# Editing a nanobody against a Lactobacillus DUF1659 protein

A site that combines nonpolar helices with lysine- and arginine-bearing strands and loops poses a double problem. A binder must cover the hydrocarbon while compensating any charged groups that it takes out of water. The target here, a DUF1659 domain-containing protein from Lactobacillus, presented such a site. All structures and binding effects described below were predicted by computer, not measured.

Target sequence (possibly a single domain): MKTNLVEQSVKFGFSGAKYKDNLKERTFKNLKLDADAQKVAQVGRALSTLQKDDGLQSAMLIQHHELELDANE

Starting nanobody: QVQLQESGGGLVQAGGSLRLSCAASGTIYRILLMGWYRQAPGKEREFVATITFDGNIDYADSVKGRFTISRDNAKNTVYLQMNSLKPEDTAVYYCAVLEMLDLSGFSAEPYWGQGTQVTVSS

Here is the predicted structure of the unmutated complex.
Amino acid sequence: MKTNLVEQSVKFGFSGAKYKDNLKERTFKNLKLDADAQKVAQVGRALSTLQKDDGLQSAMLIQHHELELDANE
Amino acid sequence: QVQLQESGGGLVQAGGSLRLSCAASGTIYRILLMGWYRQAPGKEREFVATITFDGNIDYADSVKGRFTISRDNAKNTVYLQMNSLKPEDTAVYYCAVLEMLDLSGFSAEPYWGQGTQVTVSS
């Protein structure tokens, strides 16, 4: 049975004293399916660097895979 | 590639108001953040305000309550409404845009505008 990646998102955790409990999570939906994880992390770092008193604490790729089923099952 | 065009700077008396605009054009996939930074002569560029893709807004302490950042997603344009201006607000104001072009070939480098001069006389 083949599986196909059909959806990818990233959830970034940003740290900073300005955030409640020092953490703010943000999800970017609909990433390109061939997105490189290292480059996704670089985007999170750039986004944090451009904001006031912010740091990138975590990044999580969220992937949905579809199972390929026989058309007669 | 993204091109940024800033406008709205000028000379204004203390206590006055200005509205800056920055329009992003070119090949745009997804804007993650738009923001304003400023640099006075002989000083380092400093953070003023940012707005993220999900509407999160942040301000430098020195401008809170006086400046308002906003955006028009249909025009890919960010604004900075500057009220109650003070001489210490005098600087070149730069727009920055972080854009997420194709992540398989991605560059994480933000785009910067050429800057617009704001001068506040006492």

Numbering is sequential along each chain, not by an antibody scheme, and residues belong to the binder unless labelled as the target's. Each design was made from, and compared with, the best design so far.

## Gly105Leu

Gly105, in the third binding loop (CDR3), only grazed target Lys39. With leucine there, predicted binding was essentially unchanged, and the edit was not kept. The added side chain found no lasting partner.

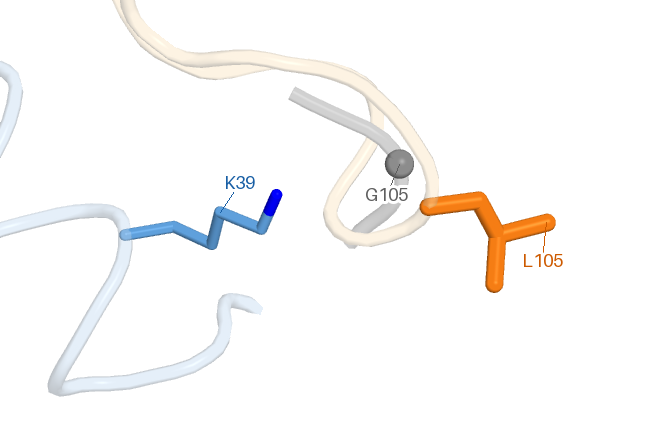
Gly105Leu near target Lys39, with the old residue gray, the new one orange and the target's blue. These views use one predicted model apiece and draw its polar contacts as dashes; the description keeps to bonds found in a majority of the models.

## Leu32Asp

Leu32 in CDR1, which rested against target Phe28, became aspartate. The design was predicted to bind more weakly. It could not be placed reliably on the target, but a carboxylate was probably a poor substitute for hydrocarbon beside an aromatic ring.

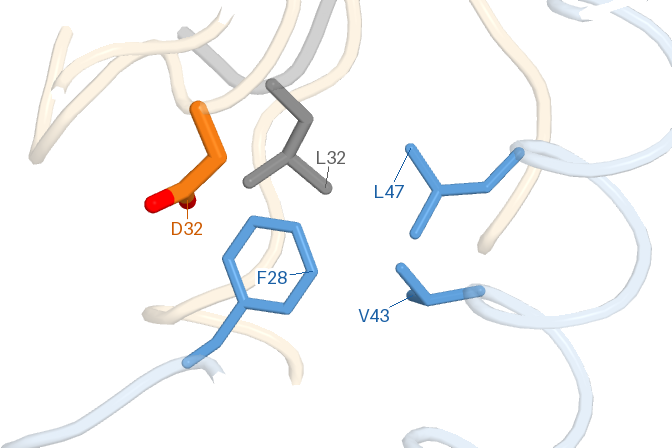
Leu32Asp with target Phe28, Val43 and Leu47.

## Leu33Phe

Neighbouring Leu33 touched target Leu47, Leu50 and Gln51 on a helix. Changing it to phenylalanine weakened predicted binding. The ring still met both leucines but lost the glutamine, suggesting that it fitted the helix less well than a branched chain.

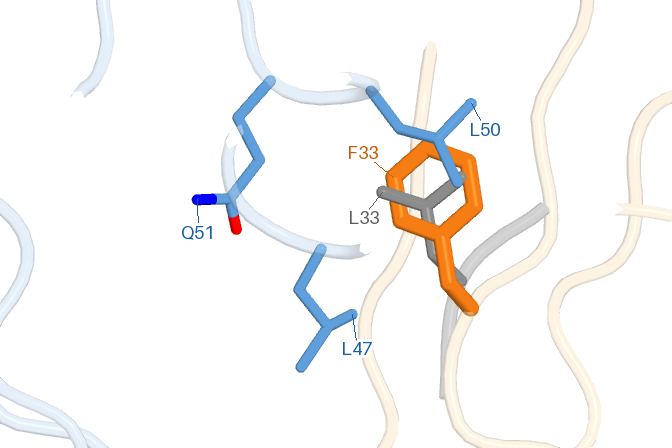
Leu33Phe with target Leu47, Leu50 and Gln51.

## Leu33Tyr

Tyrosine next replaced Leu33 against the same three helical residues. This design was also predicted to bind more weakly. No dependable arrangement emerged; a rigid ring with a polar tip may have been hard to accommodate.

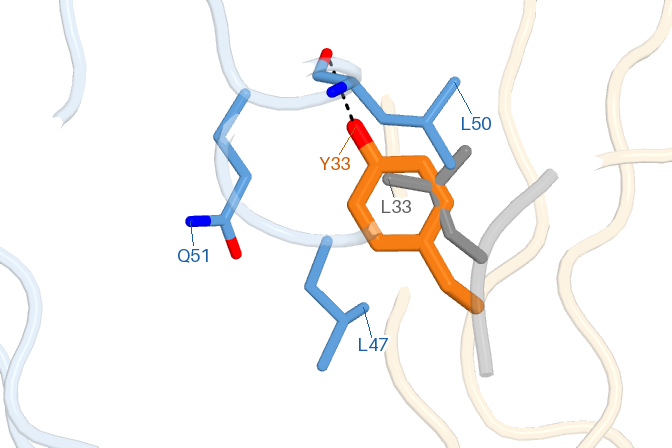
Leu33Tyr with target Leu47, Leu50 and Gln51.

## Leu98Phe

Leu98 in CDR3 lay against target Ala46, Leu47 and Leu50. With phenylalanine in its place, the nanobody was predicted to bind far more weakly. The new contacts were uncertain, but because both side chains are nonpolar, size or shape was the likely cause.

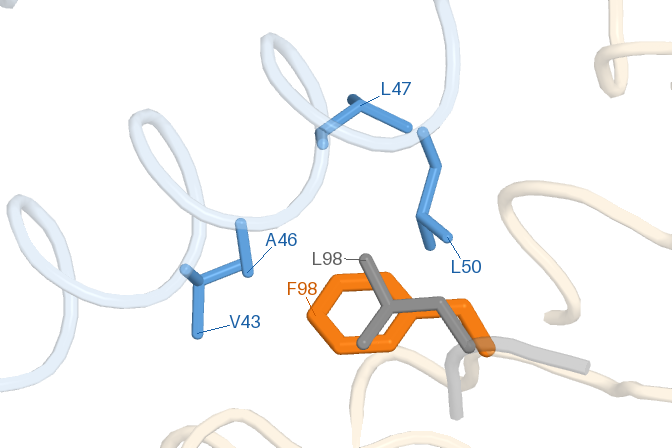
Leu98Phe with target Val43, Ala46, Leu47 and Leu50.

## Leu103Asp

Leu103 in CDR3, which touched target Ala35, Val40 and Val43, became aspartate. The result was predicted to bind more tightly and became the best design so far.

Asp103 gave up those nonpolar contacts for a salt bridge with target Lys32. Meanwhile Met100 reached target Val43, Leu101 reached target Lys39, and Asp102 no longer sat near the like charge of target Asp34. The loop apparently resettled, so the gain may have come from its new fit as well as the charge pair.

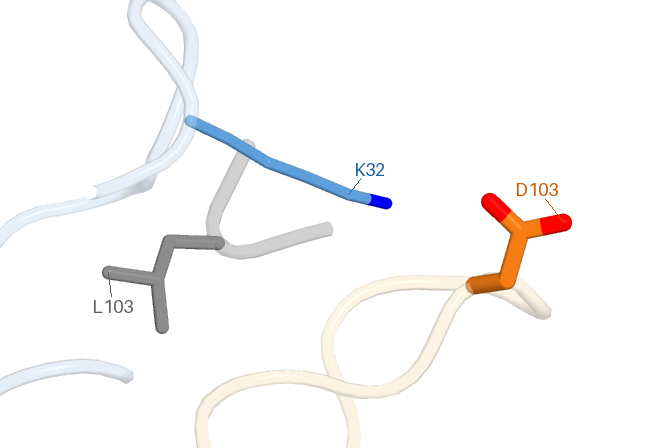
Leu103Asp with target Lys32, the old binder superimposed on the new pose.

## Pro110Ile

Pro110, late in CDR3, contacted target Leu50. Isoleucine there gave a design predicted to bind more weakly. Ile110 kept that contact and added target Ala46, while Phe106 gained target Phe28, Leu31 and Val40. However, Tyr29 left target Lys32, Met100 left target Leu31, and Arg30 lost its hydrogen bond to the backbone of target Asn30. Proline's rigid ring may have held the loop in a shape that suited the wider interface.

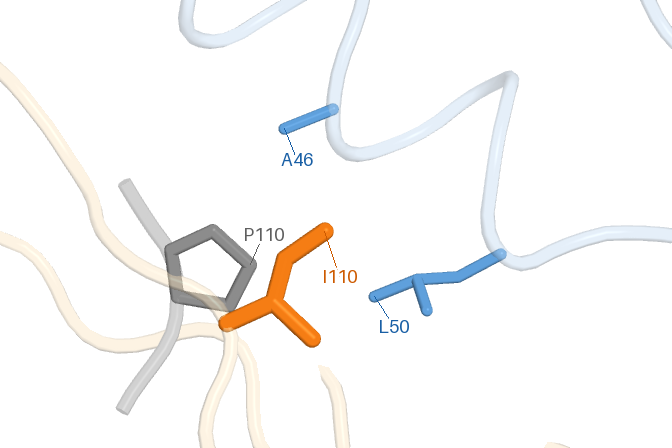
Pro110Ile with target Ala46 and Leu50.

## Leu98Tyr

Leu98, seated on target Ala46, Leu47 and Leu50, was changed to tyrosine. Predicted binding fell sharply, and the complex was poorly defined. As with phenylalanine, there was probably too little room for a ring.

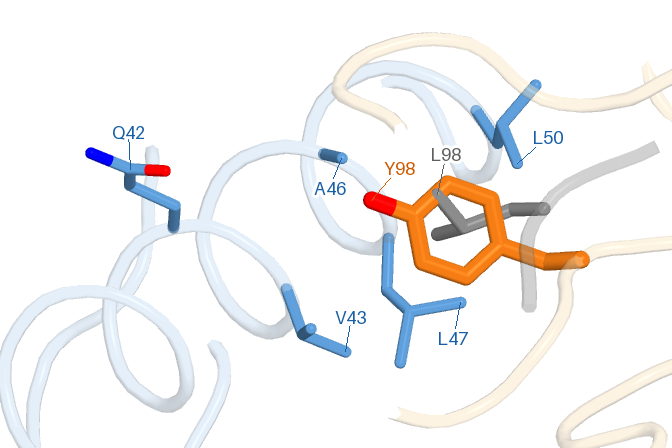
Leu98Tyr with target Gln42, Val43, Ala46, Leu47 and Leu50.

## Leu33Met

Methionine replaced Leu33 beside target Leu47, Leu50 and Gln51. The nanobody was predicted to bind far more weakly, with no trustworthy placement. Together with the aromatic edits, this suggested that the position depended on leucine's compact, branched shape as well as its nonpolar character.

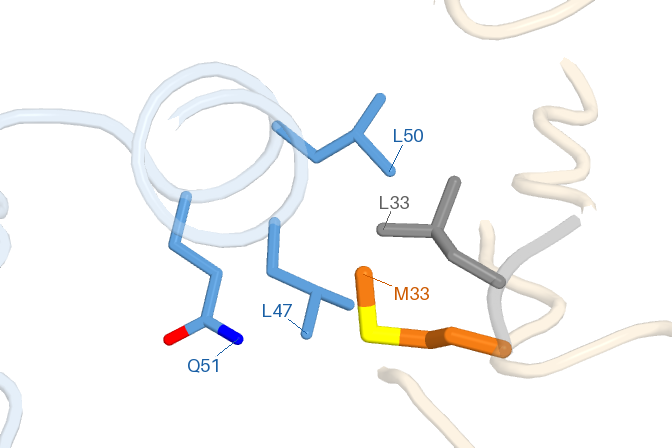
Leu33Met with target Leu47, Leu50 and Gln51.

## Asn56Arg

Asn56 in CDR2, which lay against target Arg26, became arginine. This design was predicted to bind more weakly. Arg56 touched target Tyr19 and Arg26 but brought positive charge close to target Lys18, Lys24 and Arg26. Elsewhere, Thr52 gained a hydrogen bond to target Arg26, and Asp61 lost a salt bridge with target Lys52. Repulsion probably outweighed the added contacts.

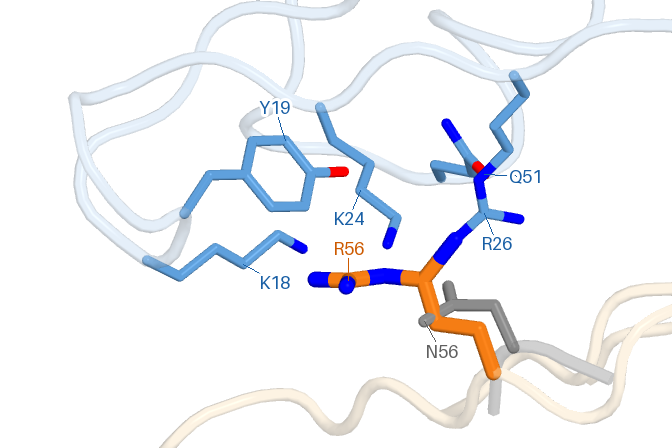
Asn56Arg with target Lys18, Tyr19, Lys24 and Arg26.

## Leu98Arg

Arginine took the place of Leu98 against target Ala46, Leu47 and Leu50. Much weaker binding was predicted. The geometry remained unresolved, but burying a long, charged side chain on this nonpolar patch would be expected to be costly.

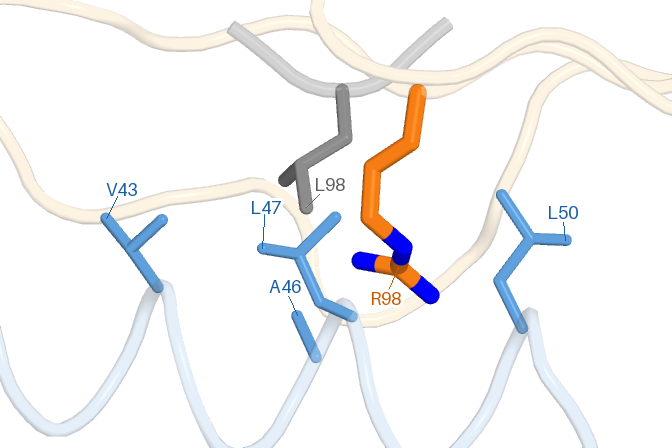
Leu98Arg with target Val43, Ala46, Leu47 and Leu50.

## Leu101Ile

Leu101 in CDR3 touched target Ala35, Lys39 and Val43. With its isomer isoleucine, the design was predicted to bind more weakly. Ile101 held no consistent contact, and Ala108 lost target Val43. Branching closer to the backbone may have shifted the loop.

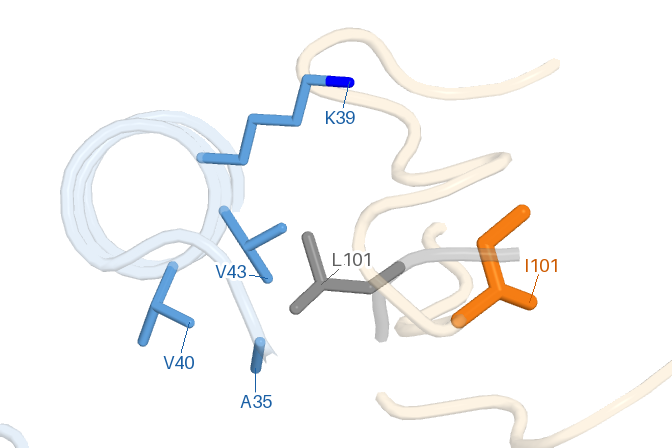
Leu101Ile with target Ala35, Lys39, Val40 and Val43.

## Tyr59Phe

Tyr59 in CDR2, in marginal contact with target Lys52, lost its hydroxyl to become phenylalanine. Predicted binding stayed about level, so tyrosine was retained. A backbone hydrogen bond linked Phe59 to that lysine, but neither it nor the hydroxyl seemed to matter much.

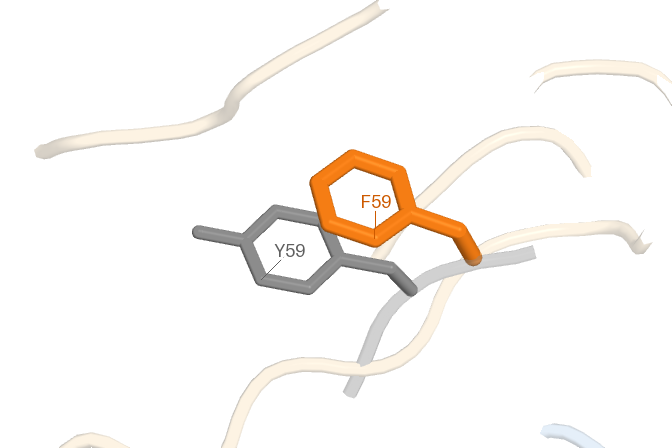
Tyr59Phe, with no target residue near enough to draw.

## Asn56Asp

Asn56, still against target Arg26, was changed to aspartate. The nanobody was predicted to bind far more tightly, and this edit joined Leu103Asp in the best design so far.

Asp56 stayed against target Arg26 and formed salt bridges with both it and target Lys24. The same arginine gained a hydrogen bond from Thr52 and a contact with Phe53, although Tyr29 parted from target Lys32 and Asp61 from target Lys52. The Thr52 bond had also appeared with Arg56, so charge was the likelier explanation: aspartate kept asparagine's size while complementing a positive patch.

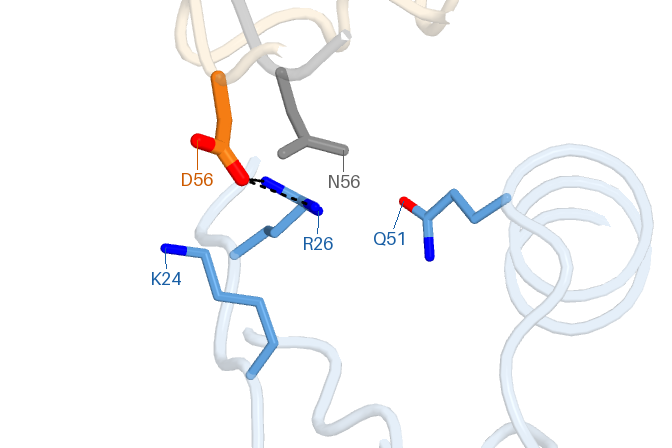
Asn56Asp with target Lys24, Arg26 and Gln51.

## Leu32Phe

Phenylalanine replaced Leu32 next to target Phe28. The design was predicted to bind much more weakly and had no well-defined bound position. Although aromatic rings can pair favorably, this space probably could not take a second one.

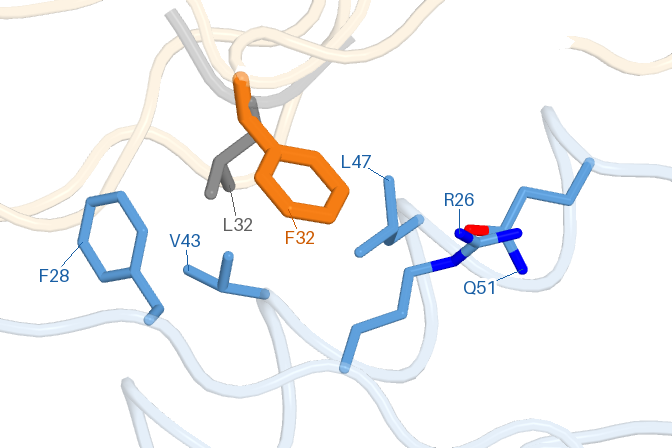
Leu32Phe laid onto the earlier design's pose, with target Arg26, Phe28, Val43, Leu47 and Gln51.

## Leu101Ile revisited

Leu101, which now only brushed target Lys32, was again changed to isoleucine. This time predicted binding was about the same, and leucine stayed. Ile101 again lacked a stable partner, but the leucine had probably had less to lose. The effect of an edit can thus depend on the design that receives it.

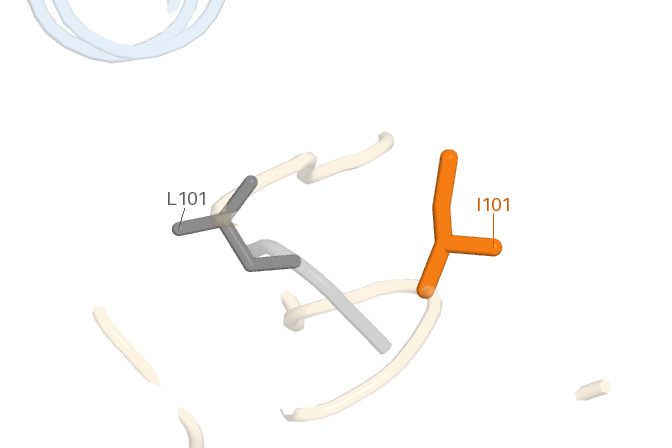
Leu101Ile, the old binder superimposed on the new pose, with no target residue near enough to draw.

## Asp54Glu

Asp54 in CDR2 lay against target Arg26 and formed a salt bridge with it. Lengthening it to glutamate greatly weakened predicted binding. Glu54 lost the bridge and merely skimmed target Thr27, Phe28 and Lys29. The Thr52 hydrogen bond and Phe53 contact with target Arg26 also went, as did Arg30's contact with target Phe28. One extra methylene apparently misplaced the charge and disturbed its neighbours.

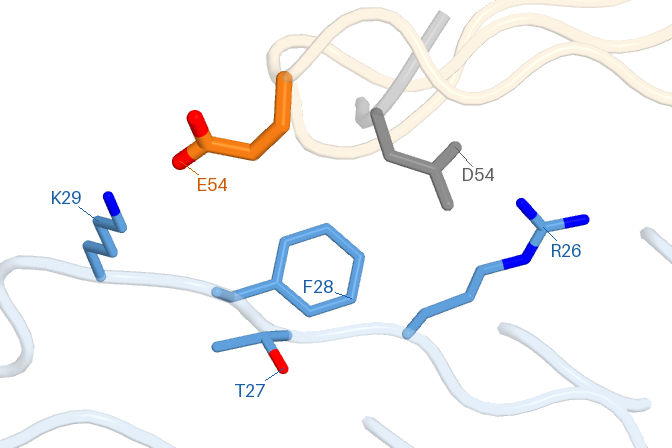
Asp54Glu with target Arg26, Thr27, Phe28 and Lys29.

## Phe53Leu

Phe53 in CDR2, spanning target Arg26, Thr27 and Phe28, became leucine. The result was predicted to bind far more weakly. Leu53 reached only target Phe28, which Arg30 no longer touched. Target Arg26 also lost its hydrogen bond with Thr52 and its close fit against Asp54. The broad ring had probably supported this whole group of contacts along the strand.

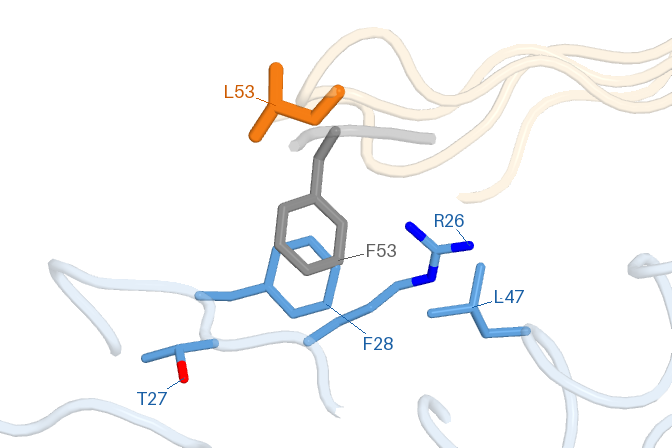
Phe53Leu with target Arg26, Thr27, Phe28 and Leu47.

## Leu32Asn

Asparagine replaced Leu32 against target Phe28. Far weaker binding was predicted, and no reliable contacts could be assigned. Asparagine is neutral and near leucine in size, so polarity even without charge appeared unfavorable here.

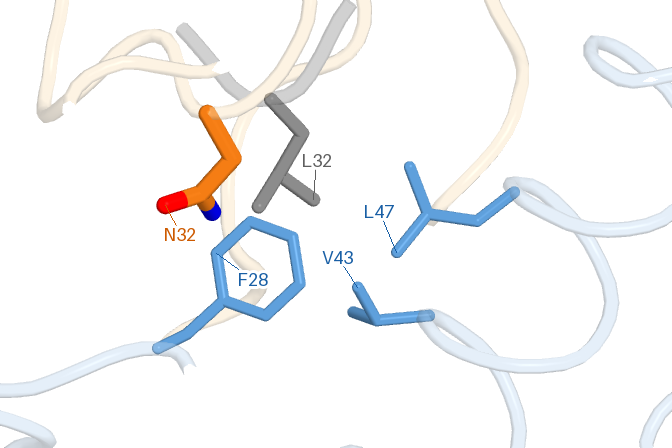
Leu32Asn with target Phe28, Val43 and Leu47.

## The resulting design

The best design overall carried Asn56Asp and Leu103Asp. It was predicted to bind far more tightly than the starting nanobody, with moderate confidence in the modelled interface.

Final sequence: QVQLQESGGGLVQAGGSLRLSCAASGTIYRILLMGWYRQAPGKEREFVATITFDGDIDYADSVKGRFTISRDNAKNTVYLQMNSLKPEDTAVYYCAVLEMLDDSGFSAEPYWGQGTQVTVSS

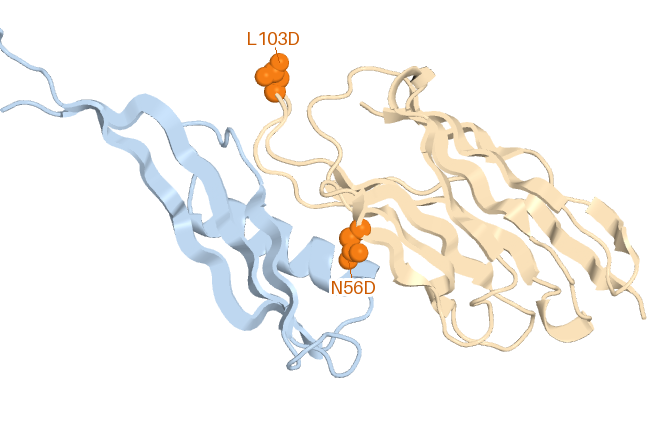
The final complex, with the target pale blue, the binder pale orange, and Asp56 and Asp103 as orange spheres.

## What this target wants from a binder

On the nonpolar surface, the predictions favored leucine at binder positions 32, 33 and 98, facing target Phe28 and the helix around target Leu47 and Leu50. Every aromatic, polar, charged or unbranched replacement tried at these positions weakened predicted binding. Proline was preferred to isoleucine at 110. Framework Tyr37 and Trp112 also contacted target Leu50, but were never varied.

On the positive strand, the predictions favored short acidic side chains at 54 and 56, with an aromatic ring at 53, all gathered around target Arg26. Aspartate was also favored at 103, although its salt bridge was not among the final contacts, leaving its role there uncertain.

Overall, the predictions favored compact, branched hydrocarbon against the nonpolar patch and closely placed negative charge against the basic one. They argued against enlarging those three leucines, adding positive charge at 56, lengthening the acid at 54 or removing the ring at 53.